# Minibinder edits against a bacterial SCP domain-containing protein

The target is a bacterial SCP domain-containing protein.

Target sequence: MDCGHEPPEDVAAFIPCEETTEAFLPRPKHSARTKVTEPAPTTTAPTTTRKQTQATTSKAKTTTTAATTAGTTTSTTTKATTKEEAGFFNDAYERQVVELINVERAKEGLAPLTMNSSLRDSARTRAREIINCWGHKRPDGNRFSSAIKIGFCGAGENIAAGQSTPERVVKSWMASQGHRDNIMNPKFKLIGVGCYYDYSTPYKSYWSQLFVTP

Starting binder sequence: MSKKFTVIGELAYAIMPYKDKDGDKVAQNNIGFLVEDEDGNESEGNVQVIYKKGEVTVYIESDEDAENLEEIAIAYAEEVLKDPEFRKLIEKVR

Modelled complex:
């Protein structure tokens, strides 16, 4: 895959988030424009950013409702009968998330994202990893994109824990500017969604959306 | 205001090359983050790290004001510039 071979397509009227966020929030804003010197080429593995608190505190507001959603058992037909099957993926919910976000994209005239099976498998891996390693760094210290096995020029990830239905997780993502910006990014073409349930864990449900520009 | 934020999570993350409206090649990293103030109130912010024409620019915006926003923006930019995937993207758009 070679990202440089598609310049004509990249000239499309993509408008970065900064150009579309004009005056929608008339709050005091602090804008920093900083020139940063490129560090010398580095071979060090990425360090854990932001610290341990990212794994627990940031989910408190998003996941408060998940602890009360007893109905999640109705959305799955598989029950763990052995210890190897303590959790399960919900294929129907993964597909429903794609359908719902494509409805949101259509409202803004954006092309639908196409579900890719390899990217879905990668998103399933990510949905499990965030149980104990919340954030966009993986347990090995690499960024989420190292889980993607197809070629890409651009990539993005949204994560969530605790929401009991596709409707709830999409509503939460659309209400968050950072998540919404990924969903509404016109450069993304492919999507994979992972939805993992493990009732033995604090939040029960774990979601990852992976977005790719091939 | 004298409030200080502590970053307590990353909500969303994206990395992408593109050509802007002037035709210039750009490498960009967007990060949505969650912060907590000294009183325990949570709010959201967004940072954009942008490489274009040999220059790195960082933009940060938050729903609530704080004295250390620029410090947070610089910290994100430094971390992003060390990320092997972002550095590969920079090489593609040089």
């Amino acid at each position: 895959m070679d990202c440089g071979h598609e310049p004509p397509e990249d000239v499309a009227a993509f408008i970065p988030c900064e150009e579309t966020t004009e005056a929608f929030l008339p709050r005091p804003k602090h804008s920093a424009r900083t020139k940063v010197t490129e560090p010398a080429p580095t071979t060090t593995a990425p360090t854990t950013t932001r610290k341990q608190t990212q794994a627990t505190t940031s989910k408190a507001k998003t996941t408060t409702t998940a602890a009360t959603t007893a109905g999640t058992t109705t959305s799955t037909t598989t029950k763990a009968t052995t210890k190897e099957e303590a959790g399960f993926f919900n294929d129907a919910y993964e597909r429903q998330v794609v359908e719902l976000i494509n409805v949101e994209r259509a409202k803004e005239g954006l092309a639908p994202l196409t579900m890719n099976s390899s990217l879905r498998d990668s998103a399933r891996t990510r949905a499990r990893e965030i149980i104990n390693c919340w954030g966009h760094k993986r347990p090995d210290g690499n960024r989420f994109s190292s889980a993607i096995k197809i070629g890409f020029c651009g990539a993005g990830e949204n994560i969530a824990a605790g929401q009991s239905t596709p409707e709830r997780v999409v509503k939460s993502w659309m209400a968050s500017q950072g998540h919404r910006d990924n969903i509404m990014n016109p450069k993304f073409k492919l999507i994979g969604v992972g939805c993992y349930y493990d009732y033995s864990t604090p939040y029960k449900s774990y979601w990852s959306q992976l977005f790719v520009t091939p | 205001m004298s409030k200080k934020f502590t970053v307590i999570g990353e909500l969303a993350y994206a990395i992408m090359p593109y050509k802007d409206k002037d035709g210039d090649k750009v490498a960009q990293n967007n990060i949505g983050f969650l912060v907590e103030d000294e009183d325990g109130n949570e709010s959201e912010g967004n940072v954009q790290v942008i490489y274009k024409k040999g220059e790195v620019t960082v933009y940060i915006e938050s729903d609530e004001d704080a004295e250390n926003l620029e410090e947070i923006a610089i910290a994100y930019a430094e971390e992003v510039l060390k990320d092997p995937e972002f550095r590969k993207l920079i090489e593609k758009v040089r």

All structures and binding outcomes here are computed predictions that no experiment has checked.

## A12E

The A12E mutant ranks far lower than the starting design, which remains the template, the best design so far. Binder A12, in strand 1, rests against target G178 and H179, and its backbone hydrogen-bonds to target H136. With glutamate, the binder cannot be placed reliably, suggesting that this snug site does not accommodate a larger, charged side chain.

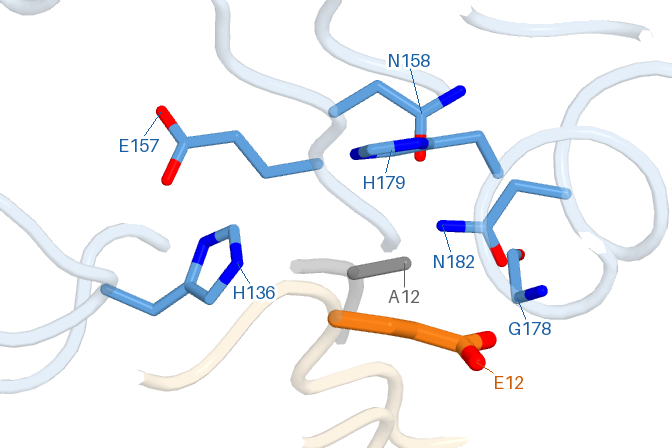
A12E overlaid on the template's pose, with the old side chain in gray, the new one in orange and target residues, including H136, G178 and H179, in blue. In every panel, a dashed line is a polar contact in that particular model; a bond that most other predictions lack is treated as absent in the text.

## E44F

E44F ranks lower and is dropped. In binder strand 3, E44 touches and hydrogen-bonds to target S176, whereas phenylalanine keeps only the contact. The binder shifts, gaining contacts with target W134 and H136 but breaking the salt bridge from its E10 to target R143. The lost polar interactions may outweigh the gains.

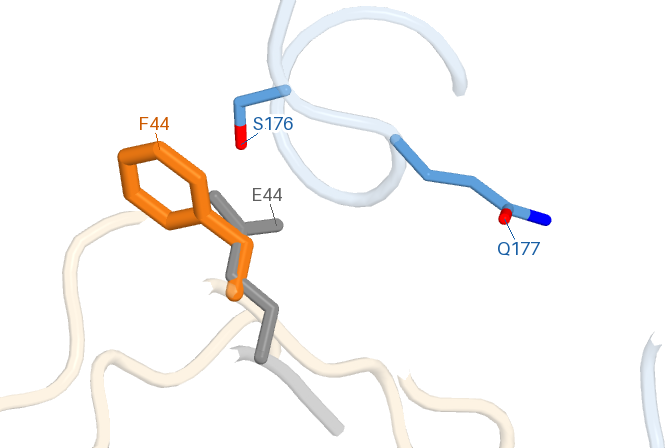
E44F beside target S176 and Q177.

## V58I/E64Q

Together, V58I and E64Q rank lower, so the template stands. In binder strand 4, V58 only grazes the target, while the larger isoleucine lies against target A32 and T34 and pairs its backbone with that of A32. The pose moves, and binder T57 loses contact with target R33. Binder loop position 64 makes no lasting contact as either residue. The contacts do not clearly explain the decline, and neither edit can be singled out.

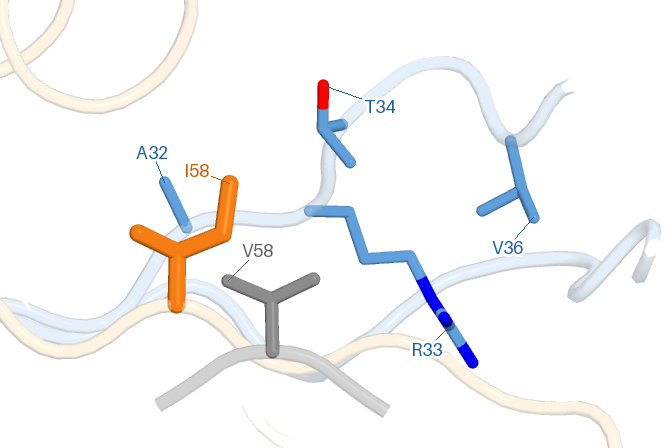
V58I alongside target A32, R33, T34 and V36.

## A14S/E42K

The A14S/E42K mutant ranks higher and becomes the template. In binder strand 3, E42 lies against target K61, whereas the lysine forms a salt bridge with target D10. Binder position 14, in strand 1, only brushes target A155, G156, N182 and F188, before and after. As the pose adjusts, binder E10 gains hydrogen bonds with target W134 and H136. The new charge pair is a plausible source of the gain, although this mutant does not separate the edits.

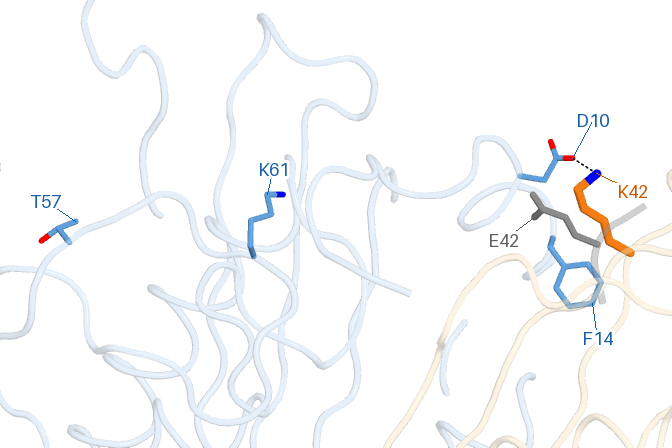
E42K with target D10, F14 and K61.

## E79K

With E79K, the design ranks far lower, and the edit is discarded. E79, in binder helix 1, forms a salt bridge with target K137. Lysine makes no persistent contact, as might be expected of a positive charge facing another. Binder E10 also loses its hold on target W134 and H136, and new contacts from binder E85 to target R143 and S145 apparently do not compensate.

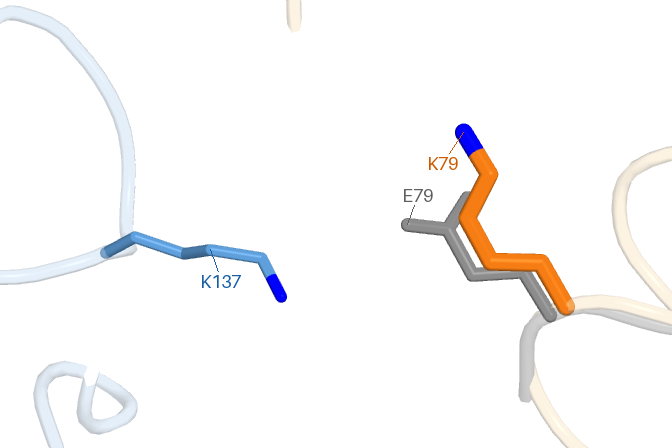
E79K and target K137.

## L34R/E55M

L34R/E55M ranks far lower and is not kept. In the template, L34 of strand 2 sits against target F14, and E55 of strand 4 forms a salt bridge with target K35. The mutant yields no dependable model of the complex. Placing a charge at a hydrophobic contact and removing one from an ion pair could each contribute.

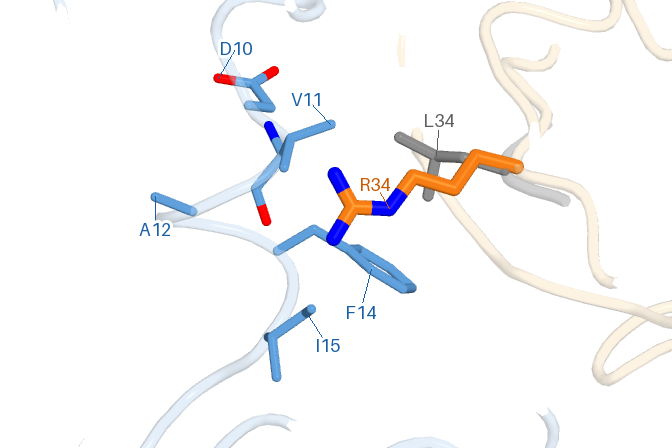
L34R overlaid on the template's pose, near target D10, F14 and I15.

## A12P

A12P ranks far lower, leaving the template unchanged. The binder has no well-defined placement, so new contacts cannot be assigned. Proline lacks a backbone amide hydrogen and restricts strand geometry. Like glutamate, it is also bulkier than alanine, so both results suggest limited room against target G178 and H179.

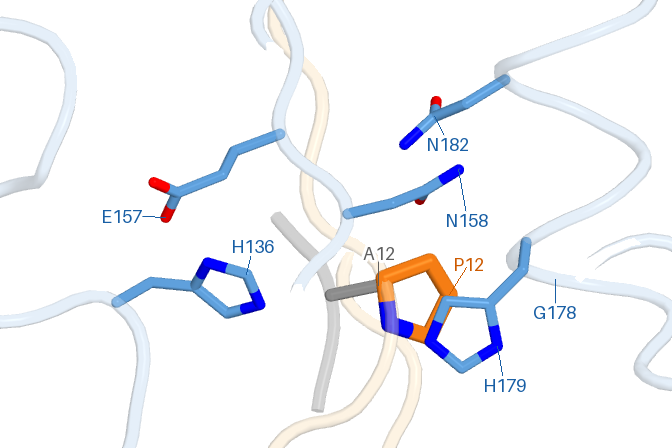
A12P with target H136, G178 and H179.

## L81M

The L81M mutant ranks about level with the template and is not adopted. L81, in binder helix 1, leans on target P39, while methionine finds no stable partner in the shifted pose. This hydrophobic contact appears to contribute little.

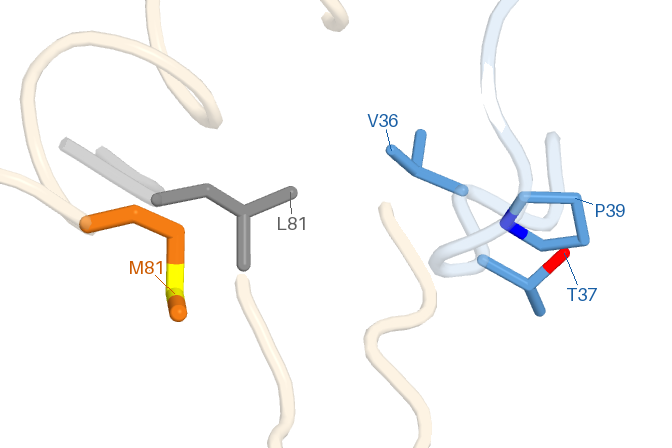
L81M near target V36, T37 and P39.

## I8V

I8V ranks higher and is carried forward. This residue in binder strand 1 only skims target P8, with or without the extra carbon. The binder repositions, gaining a salt bridge from its D63 to target K29 and losing the contact between its L81 and target P39. Local contacts do not explain the improvement, which may be indirect.

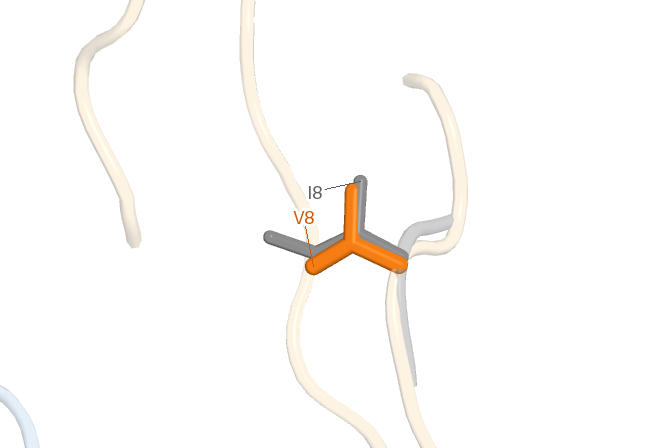
I8V, with no target residue close enough to be drawn.

## S14A/F33Q

Combining S14A with F33Q gives a mutant that ranks far lower and is set aside. Binder S14 makes only glancing contact, and F33, in binder strand 2, has no consistent target partner, yet the complex can no longer be modeled with confidence. One possibility is that the aromatic ring supports the binder's own fold in a way that polar glutamine cannot.

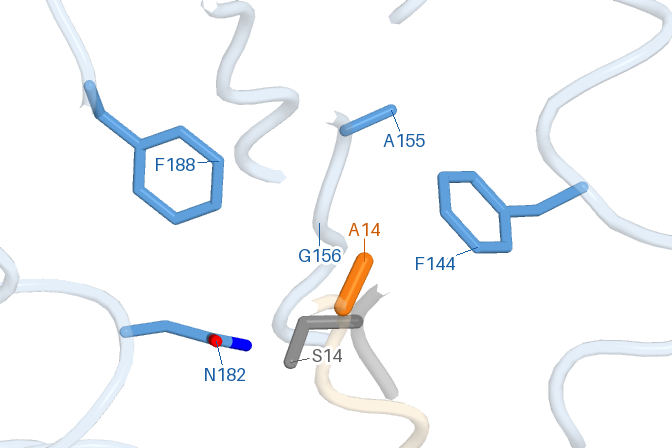
S14A overlaid on the template's pose, among target A155, G156, N182 and F188.

## L69E

L69E also ranks far lower, and leucine stays. L69, in binder helix 1, has only marginal contact with target H30 and A32, and the mutant settles into no reliable pose. Losing so little contact seems insufficient to explain this, and the charge may instead disturb how the helix packs within the binder.

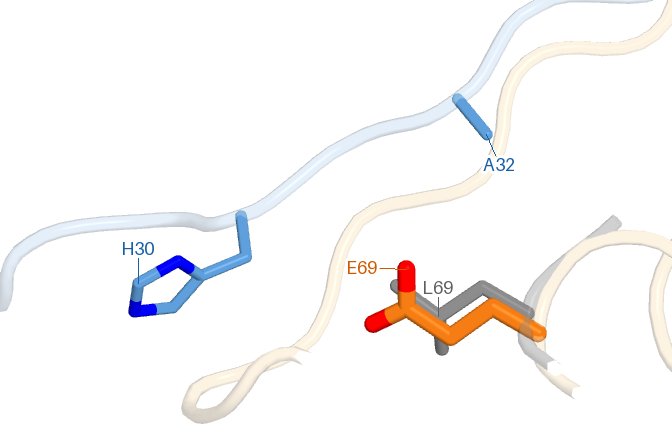
L69E overlaid on the template's pose, near target H30 and A32.

## S14A

On its own, S14A ranks about the same as the template, which keeps serine. The pose shifts, but either side chain makes only faint contact with target A155, G156, N182 and F188. This points to F33Q, alone or in combination, as the cause of the drop with S14A/F33Q. It also favors E42K as the useful half of A14S/E42K.

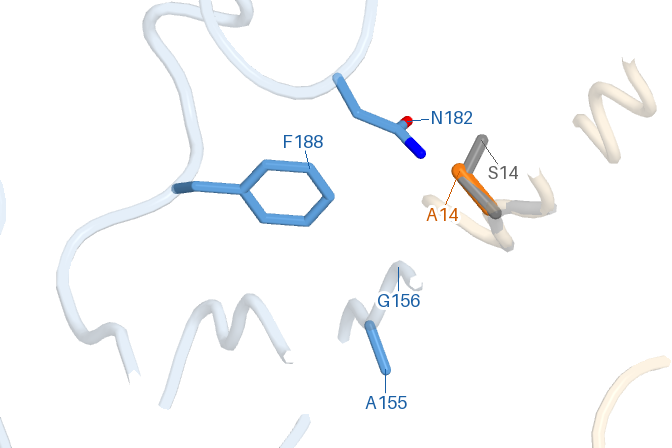
S14A among target A155, G156, N182 and F188.

## E61K/E64M

E61K/E64M leaves the ranking essentially unchanged and is not retained. In binder strand 4, E61 hydrogen-bonds to target Q177, whereas lysine merely brushes target R27 and Q177. Binder loop residue 64 trades a slight contact with target H30 for one with target R27. In the altered pose, binder E44 engages target Q177 and binder E10 reaches target G135, but binder D63 loses its salt bridge to target K29. These changes may cancel out.

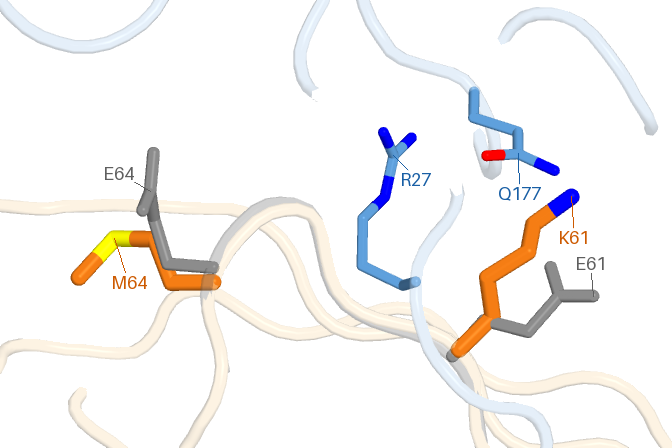
E61K/E64M near target R27 and Q177, with the old binder overlaid on the new pose.

## E55V/T57W

The E55V/T57W mutant ranks lower, so neither edit is kept. Both lie in binder strand 4. Valine touches target K35 but cannot form glutamate's salt bridge, and tryptophan also lies against K35, whereas threonine contacts target R33. The pose changes too: binder N46 gains contacts with target Q177 and G178, while contacts with target F14, K29 and R143 are lost. Both mutants lacking binder E55 rank lower, which suggests that its charge matters, although neither isolates it.

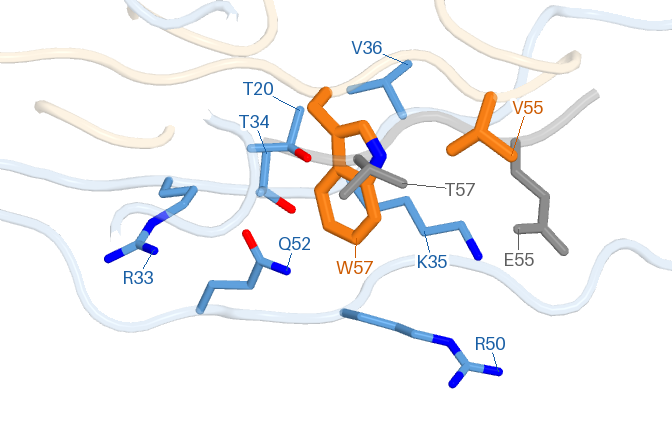
E55V/T57W alongside target R33, T34, K35 and V36.

## E70L

E70L ranks higher and enters the template. E70, in binder helix 1, hydrogen-bonds to target T34, while leucine only lightly touches target A32 and T34. The binder resettles: its E10 meets target G135, its L11 meets target F14, and its E44 hydrogen-bonds to the backbone of target G178. In exchange, binder E10 loses its salt bridge to target R143, and binder L11 and A12 lose backbone hydrogen bonds to target I159 and H136, respectively. An uncharged residue may be easier to shield from water beside the target strand, but the contacts offer no clear explanation.

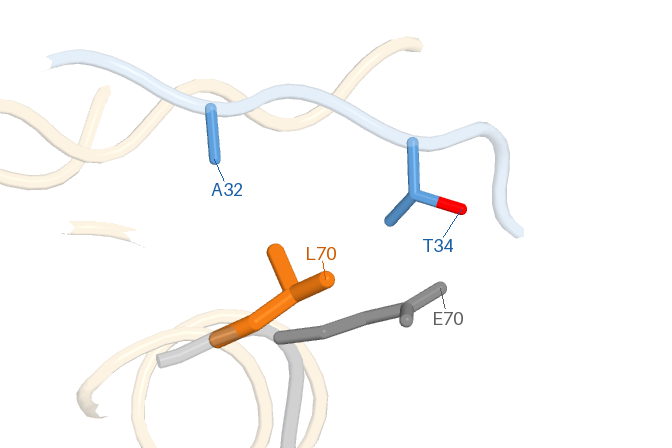
E70L beside target A32 and T34.

## I8V/A14S/E42K/E70L

The best design carries these four edits, ranks far higher than the starting design and has a confidently predicted interface.

Final binder sequence: MSKKFTVVGELAYSIMPYKDKDGDKVAQNNIGFLVEDEDGNKSEGNVQVIYKKGEVTVYIESDEDAENLLEIAIAYAEEVLKDPEFRKLIEKVR

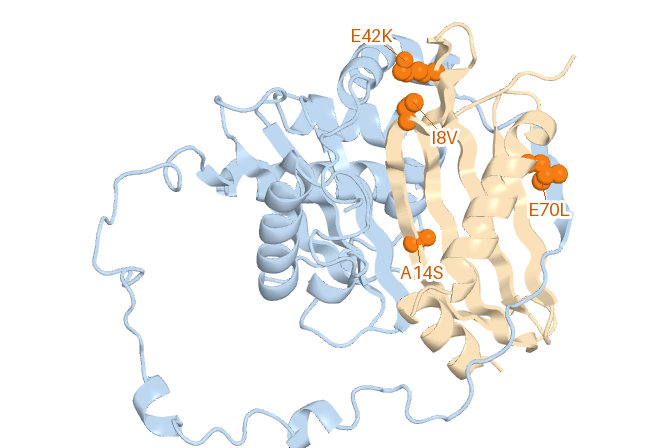
The whole final complex, with the target in pale blue, the binder in pale orange and the side chains that differ from the start as orange spheres.

## What the predictions favor

The predictions favor a binder that pairs backbones with the target in two places. Binder Y13 and I15, in strand 1, pair with target E157 and A155. Binder V56, V58, I60 and S62, in strand 4, pair with target V36, T34, A32 and H30.

Around these strands, the models favor complementary charges: lysine at binder position 42 for target D10, glutamate at 79 for target K137 and probably glutamate at 55 for target K35. They prefer a small alanine at binder position 12, against target G178 and H179, and a hydrogen-bond acceptor at 44, facing target S176. Valine at binder position 8 and leucine at 70 help despite little direct contact, while 14 and 81 tolerate the conservative edits tried.

The changes to avoid in the binder are glutamate or proline at 12, phenylalanine at 44, charge reversal at 79 and an acid at 69. Hydrophobic side chains at binder positions 33 and 34 also appear worth keeping for predicted binding, although that evidence comes from paired edits.